The surface that the nanobody covered on its target, a DUF1934 domain-containing protein from Eubacteriales, consisted of β-strands rich in aliphatic and aromatic side chains, bordered by loops, some of them acidic. All structures were predicted, and changes in binding were judged by a computed interface score rather than by experiment. Residues are numbered sequentially along each chain, without an antibody numbering scheme.

Target: MDERVFVSIKGLHFASGVQDSDSDGSEDEEVIETVNTGRYKRSGENEYIKYSDMIDGEDKPCSNLIKITTDGTVEITKKGYVTTHFSFVPGERTTTYYETPYGGIYLGINSKNIVIERSDERIYAGIEYTLELNHEIISESSVEIEISSKKNFKLEN

Starting nanobody: QVQLVQSGGGLVQAGGSLRLSCAASVRNLAIYQMGWYRQAPGKQRELVADINILGNTKYADSGKGRFTISRDNAKNTVYLQMNRLKPEDTAVYYCHARGIGLFDLEAWGQGTQVTVSS

Computed backbone of the complex, before any changes:
């Protein structure tokens, strides 16, 4: 992996439960697809990817750090107006304190499936997880993270 | 993207009441923190009321005791009930949503004018 990378993120974020109204093609409004440039670094057994993006209505970019460990843990730290930390551990539930300007919320994160694939110029992480509030599942979500060398973009993959 | 469609503004005499509505184009509002902001001519946009995903509310001093924020997650709608309105409440009111979680889902409504005449 080169130090300079593209970071592609595709996410689905939807609530669980009986709110299955027929949205008629508005499902894409809760699908997130982004591509950013970033920096890749391996340090010991850990891989680190740092990138910045802009949040609508903010004056400064949000700094993001993705940490991938050899045991399959994926950690995402977002530093913007507040700092949040999401930890995805295979087969385990984790908890994060999600800050807002008017108070915080304790969220449970249950990682249902984590797939990590590596090649010389690409890292893929696919995560299926749930969010929990007050011991109830409030969201079923997935994220696909793809990191590829910026100067060696490959079309066959 | 999340879209917020506002309704319920208009002209009212001092001492009157208005209810603002904000409908969100989402599957479930329960994962969104919601708020109302306002901007008077020549002033910066300021928070009026906020409600988190647990239903906890906060109010700016200017509307405390007169304004009530509420949410109906089944209808994907948030409301601002404004009572005992004063001319100084005249402003454009904006609905705001911020999704919780890994993704930075944020949206603003189009704004609705509230005008309070003496």
């Amino acid at each position: 992996m080169d130090e300079r990378v593209f970071v592609s993120i595709k996410g689905l974020h939807f609530a669980s439960g009986v709110q299955d109204s027929d949205s008629d093609g508005s499902e894409d409004e809760e699908v997130i697809e982004t591509v950013n440039t970033g920096r890749y670094k391996r340090s010991g057994e850990n891989e680190y990817i740092k990138y910045s993006d802009m949040i609508d209505g903010e004056d400064k970019p949000c700094s993001n750090l993705i940490k991938i460990t050899t045991d399959g843990t994926v950690e995402i730290t977002k530093k913007g107006y507040v700092t949040t930390h999401f930890s995805f551990v295979p087969g385990e539930r984790t908890t994060t304190y999600y800050e807002t300007p008017y108070g915080g919320i304790y969220l449970g994160i249950n990682s249902k499936n984590i797939v990590i694939e590596r090649s010389d110029e690409r890292i893929y992480a696919g995560i299926e997880y749930t969010l929990e509030l007050n011991h109830e599942i409030i969201s079923e979500s997935s994220v696909e993270i793809e990191i590829s060398s910026k100067k060696n973009f490959k079309l066959e993959n | 993207q999340v879209q917020l469609v506002q309704s319920g503004g208009g002209l009212v005499q001092a001492g009157g009441s208005l209810r603002l509505s904000c409908a969100a184009s989402v599957r479930n509002l329960a994962i969104y923190q919601m708020g109302w902001y306002r901007q008077a001519p020549g002033k910066q946009r300021e928070l009026v009321a906020d409600i988190n995903i647990l239903g906890n509310t906060k109010y700016a001093d200017s509307g405390k005791g007169r304004f009530t924020i509420s949410r109906d997650n089944a209808k994907n709608t948030v409301y601002l009930q404004m009572n005992r309105l004063k001319p100084e409440d005249t402003a454009v009111y904006y609905c705001h949503a911020r999704g919780i979680g890994l993704f930075d889902l944020e949206a603003w409504g189009q704004g609705t004018q509230v005008t309070v005449s003496s």

Each variant was built on the incumbent, the top-ranked design at that point, and compared with it. All mutations were in the nanobody.

Arg98Leu, in CDR3, ranked higher and became the incumbent. Arginine had formed a salt bridge with target Glu58, whereas leucine lay against target Tyr81, Thr100 and Tyr102. Binder Gln33 and Tyr37 also gained hydrogen bonds to the latter two, respectively. Nonpolar contact with this aromatic patch apparently outweighed the ion pair.

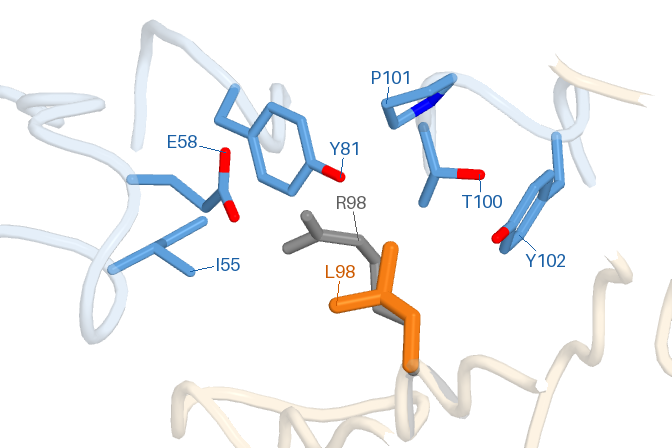
Arg98Leu near target Glu58, Tyr81, Thr100 and Tyr102, with the old side chain gray, the new one orange and target residues blue. These views use one predicted model apiece and draw its polar contacts as dashes; the description keeps to bonds found in a majority of the models.

Ile31Val (CDR1) with Gly101Thr (CDR3) ranked far lower. Valine kept target Ile138 but lost His13. Threonine touched His13 but lacked glycine's backbone hydrogen bond to target Tyr98. The binder also shifted, and the two mutations' effects could not be separated.

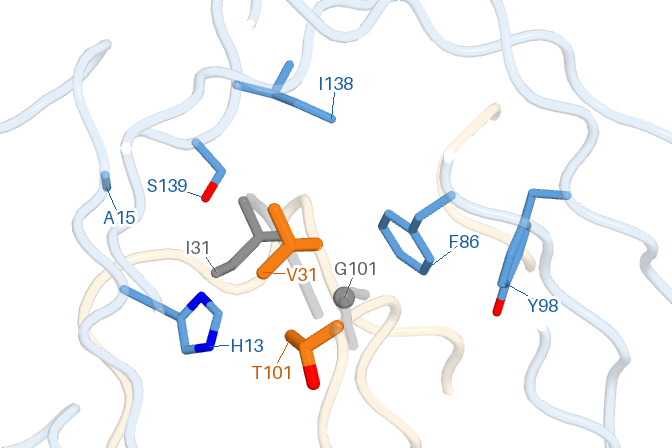
Ile31Val and Gly101Thr with target His13, Tyr98 and Ile138.

The CDR3 pair Leu102Phe and Leu105His was much inferior by the score. Phenylalanine stayed against target Ile76 and Phe88, exchanging Phe86 and Tyr129 for Ile9 and Val143. Histidine met target Ile32, as leucine had. Either a bulkier ring at 102 or greater polarity at 105 may have suited these hydrophobic surroundings poorly.

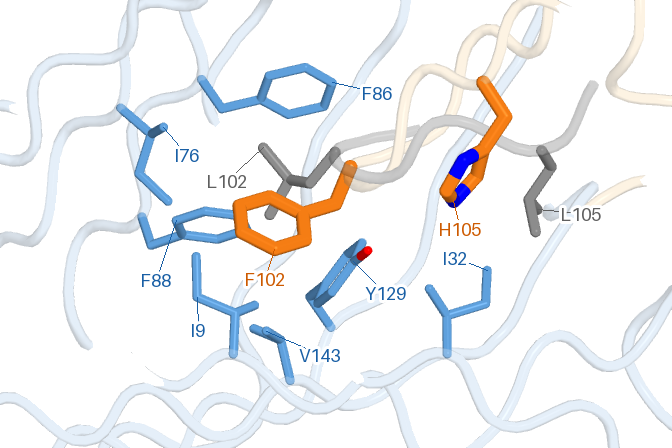
Leu102Phe and Leu105His among target Ile9, Ile32, Ile76, Phe86 and Phe88.

His96Trp, at the base of CDR3, ranked far lower. Histidine had rested against target Tyr102 and hydrogen-bonded to it, while tryptophan found no stable partner. The hydrogen bonds from binder Gln33 and Tyr37 disappeared too, suggesting that the larger ring disrupted a shared polar network.

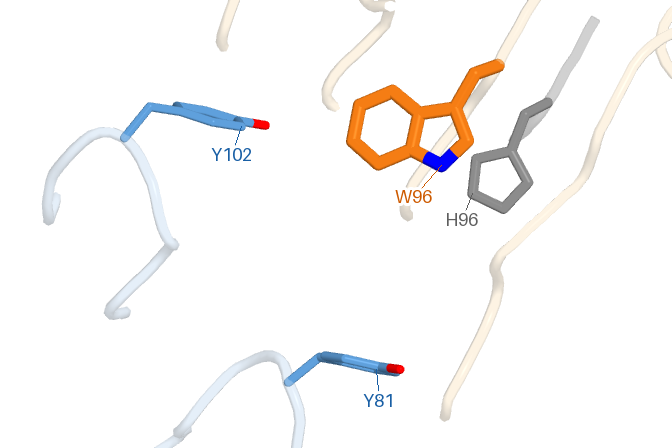
His96Trp beside target Tyr81 and Tyr102.

Combining Ile53Leu (CDR2) with Asp104Pro (CDR3) gave a far higher rank and a new incumbent. Residue 53 still met target Ile105 and Leu133. Proline retained the contact with target Ile55, giving up a salt bridge to Lys78 but removing a negative charge near Asp53. The backbone of binder Leu102 now hydrogen-bonded to Lys78. Charge relief or a stiffer loop could have helped, though this variant did not isolate either mutation.

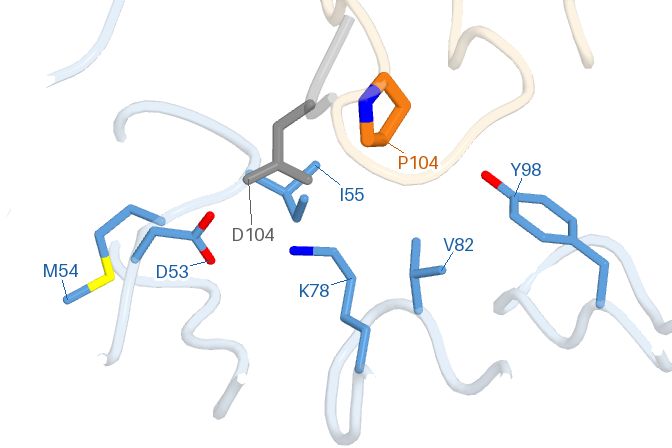
Asp104Pro with target Asp53, Ile55 and Lys78.

His96Lys with Ile100Trp, both in CDR3, fell far below the incumbent. Lysine only grazed target Tyr81 and Tyr102, without histidine's hydrogen bond. Tryptophan kept target Tyr98 and Leu107 but traded Leu131 for Thr96. The lost bond, the added bulk or both could have been responsible.

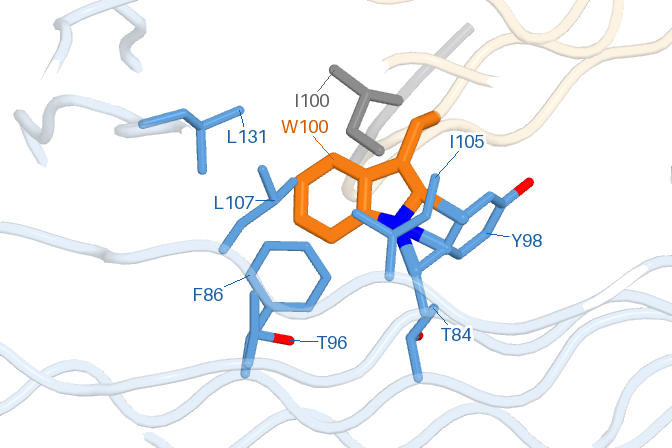
Ile100Trp among target Thr96, Tyr98, Leu107 and Leu131.

The reversion Leu98Arg ranked far lower. Arginine hydrogen-bonded to target Tyr81 but did not reproduce leucine's contacts with Thr100 and Tyr102, and binder His96 lost its bond to Tyr102. This supported a preference for a nonpolar side chain at 98.

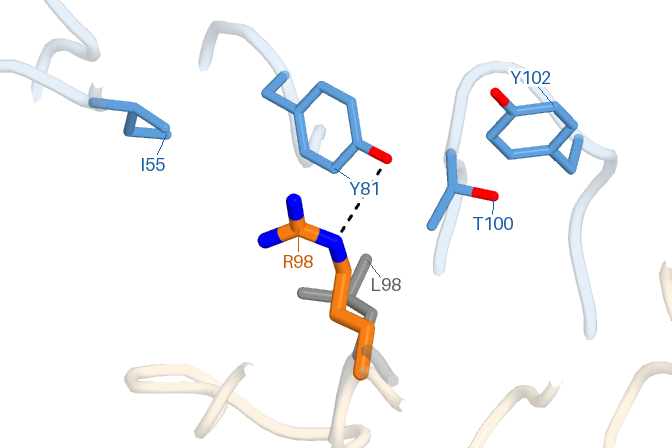
Leu98Arg near target Tyr81, Thr100 and Tyr102.

His96Leu was inferior by the score. Leucine preserved contact with target Tyr102 but could not hydrogen-bond through its side chain. Binder Tyr37 and Lys58 also lost their bonds to that residue, although Gln33 gained one. Nonpolar contact alone seemed insufficient here.

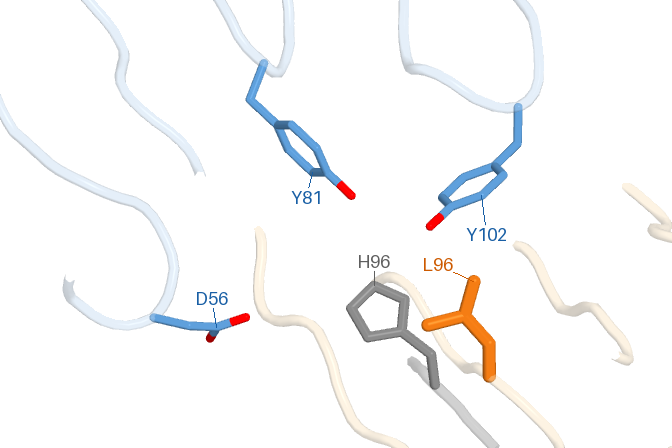
His96Leu with target Asp56, Tyr81 and Tyr102.

With Leu102Ser, the rank dropped sharply. Leucine had sat among target Ile76, Phe86 and Phe88, its backbone bonded to Lys78. Serine touched only Ile32, and the binder moved. A small polar residue probably could not anchor CDR3 in this hydrophobic cluster.

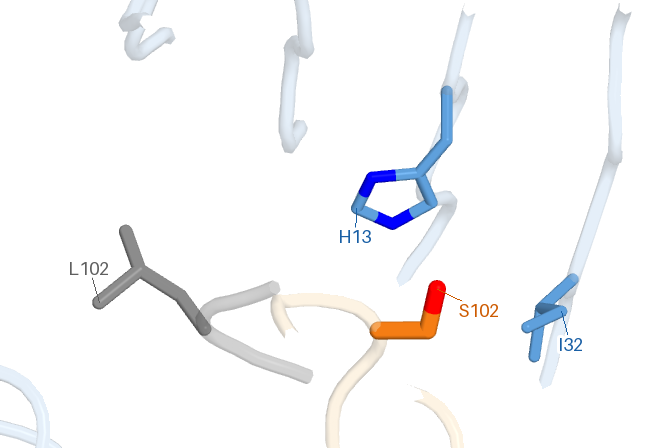
Leu102Ser near target His13 and Ile32, with the old binder superimposed on the new pose.

Gly101Tyr left the rank essentially unchanged and was not kept. Tyrosine preserved the backbone bond to target Tyr98, touched His13 and hydrogen-bonded to Glu30. Losses elsewhere, including the bond from binder Leu102 to target Lys78, may have offset these gains. The position evidently had room for a large side chain.

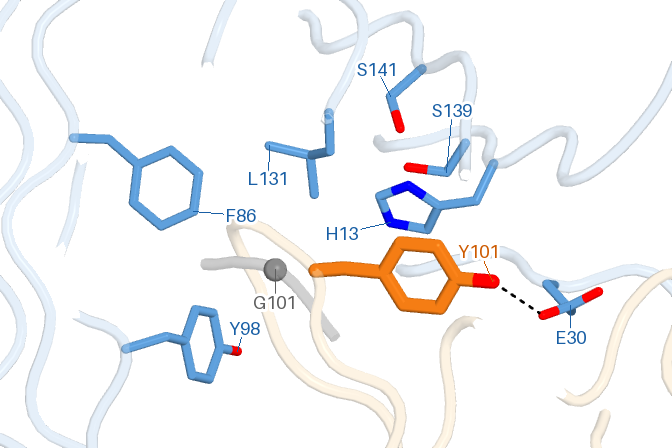
Gly101Tyr with target His13, Glu30 and Tyr98.

Tyr32Arg (CDR1) together with Glu106Pro (CDR3) ranked much lower. Residue 32 exchanged its hydrogen bond to target Glu30 for a salt bridge with Glu58 and contacts with Tyr98 and Thr100. Proline stayed against target Ile55 and Asp56 without glutamate's like charge. These apparent gains came with a displaced binder and lost hydrogen bonds from its Arg27, Gln33 and Tyr37, and neither mutation could be singled out.

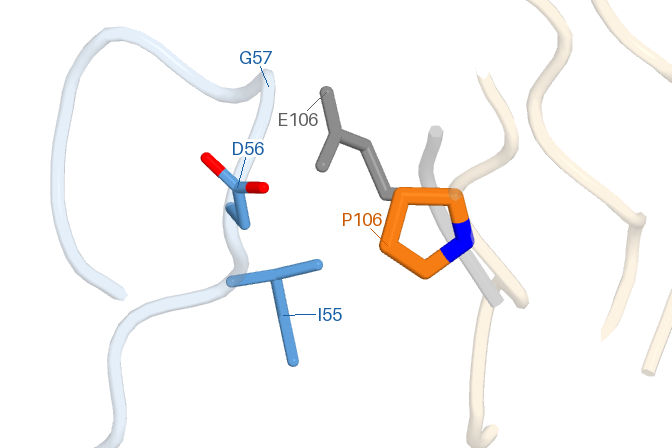
Glu106Pro beside target Ile55, Asp56 and Gly57.

Reverting Leu53Ile made no appreciable difference to the rank, so leucine stayed. Both isomers contacted target Ile105 and Leu133. This pointed to Asp104Pro as the main source of the earlier joint gain.

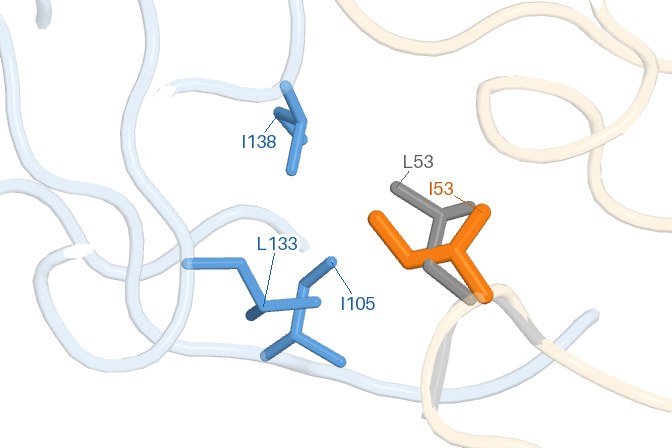
Leu53Ile with target Ile105, Leu133 and Ile138.

Gln33Gly, in CDR1, ranked about level with the incumbent and was not adopted. Glutamine had hydrogen-bonded to target Thr100 and leaned on Tyr102, which glycine scarcely reached. That bond therefore seemed dispensable, and its loss an unlikely explanation for earlier drops.

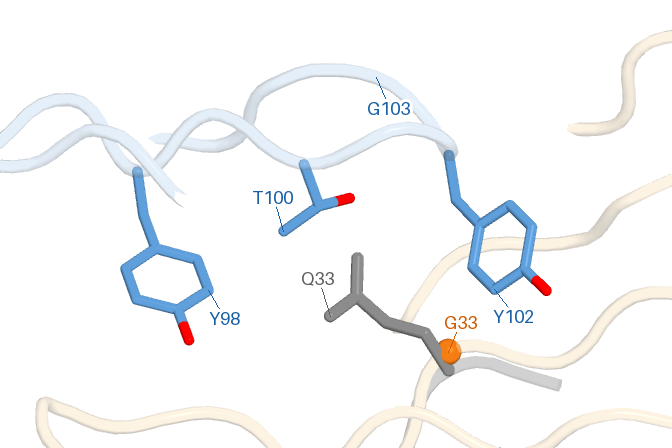
Gln33Gly near target Thr100 and Tyr102.

Gly35Tyr (CDR1) with Leu102Phe was far inferior by the score. Tyrosine made fuller contact with target Tyr102, but binder Gln33 and Asp50 lost theirs. Phenylalanine added target Ile9 and Val143 to leucine's hydrophobic partners while losing the backbone bond to Lys78. Crowding at either site was plausible, as Leu102Phe was again not tested alone.

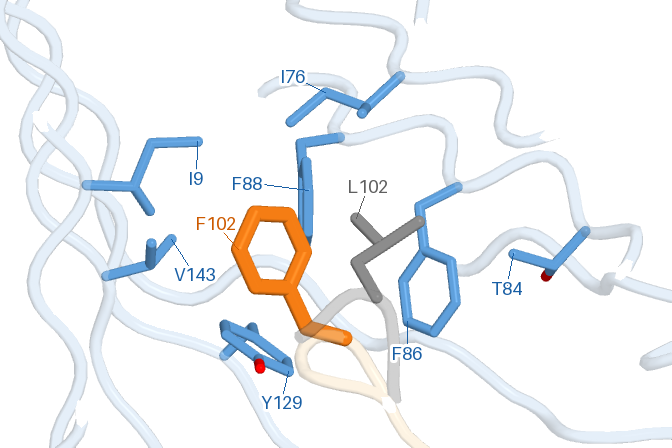
Leu102Phe among target Ile9, Ile76, Phe86, Phe88 and Val143.

Glu106Ser ranked higher and took over as the incumbent. Glutamate had placed a negative charge beside target Asp56. Serine instead hydrogen-bonded to Asp56 through its own backbone and also bonded to target Lys60. Binder His96 and Trp108 gained bonds to target Lys60 and Glu58, respectively. Removing the repulsion probably let this acidic loop engage more closely.

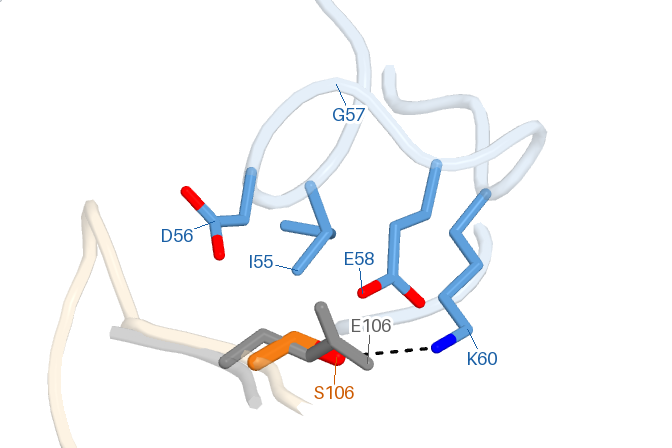
Glu106Ser with target Asp56, Glu58 and Lys60.

A lower rank followed from Asn28Val in CDR1. Asparagine had touched target Ala15, whereas valine met His13 and Glu30. Binder Ile31 lost Ala15 as well, and Ile100 lost target Leu131, hinting that the loops were seated less well.

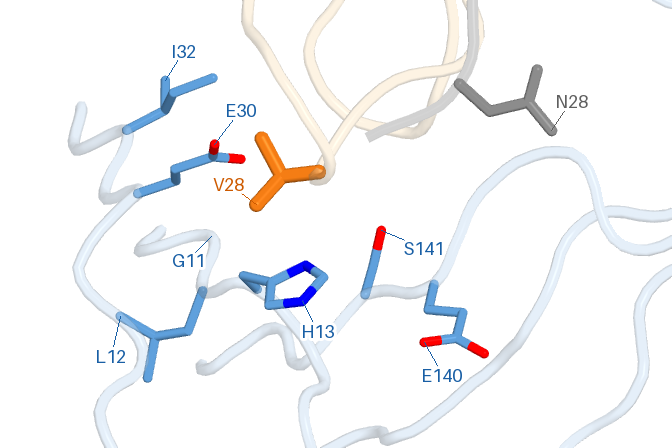
Asn28Val near target His13 and Glu30, with the old binder superimposed on the new pose.

His96Tyr with Leu105Met ranked far lower. Tyrosine still touched target Tyr102 but replaced histidine's hydrogen bonds to Lys60 and Tyr102 with one to Tyr81. Methionine kept leucine's partners, target Glu30 and Ile32. The earlier results at 96 made that position the likelier cause, without establishing it.

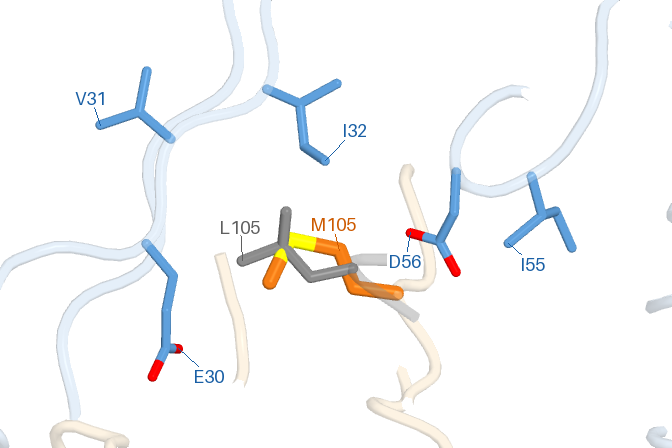
Leu105Met beside target Glu30 and Ile32.

The reversion Pro104Asp was inferior by the score. Aspartate kept target Ile55 and added a hydrogen bond to the backbone of Asp56, but binder His96 lost its bond to target Lys60 and Ile100 lost Leu131. The earlier close approach to target Asp53 did not recur, so proline's advantage may have lain partly in shaping CDR3.

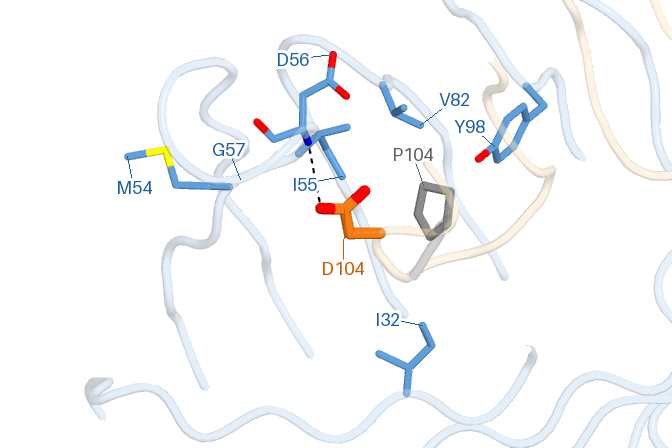
Pro104Asp with target Ile55 and Asp56.

The best design overall carried Ile53Leu, Arg98Leu, Asp104Pro and Glu106Ser. It ranked far higher than the starting nanobody, and its interface was predicted with confidence.

Final nanobody: QVQLVQSGGGLVQAGGSLRLSCAASVRNLAIYQMGWYRQAPGKQRELVADINLLGNTKYADSGKGRFTISRDNAKNTVYLQMNRLKPEDTAVYYCHALGIGLFPLSAWGQGTQVTVSS

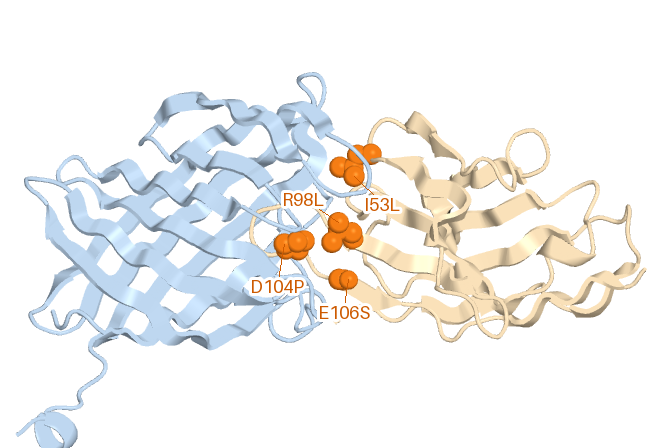
The final complex, with the target pale blue, the binder pale orange and the side chains that differ from the start as orange spheres.

For this target, the predictions favored an interface carried largely by CDR3. Binder position 102 called for a hydrophobe such as leucine among target Ile76, Phe86 and Phe88, flanked by Ile100 and Phe103 on neighboring nonpolar surfaces. Around target Tyr102, the preferred combination was leucine at 98 and a compact, hydrogen-bonding histidine at 96. Beside the target's acidic loop, neutral residues ranked higher than acids, with proline at 104 and serine at 106. Position 53 accepted leucine or isoleucine, 33 tolerated glycine and 101 tolerated tyrosine.

The predictions argued against serine at 102, arginine at 98, valine at 28, aspartate at 104, glutamate at 106 and every replacement tried for His96. Larger aromatics at 35, 100 and 102 were also suspect, though tested only alongside other mutations. Overall, well-fitted nonpolar side chains and neutral hydrogen-bonding partners were favored over added bulk or salt bridges.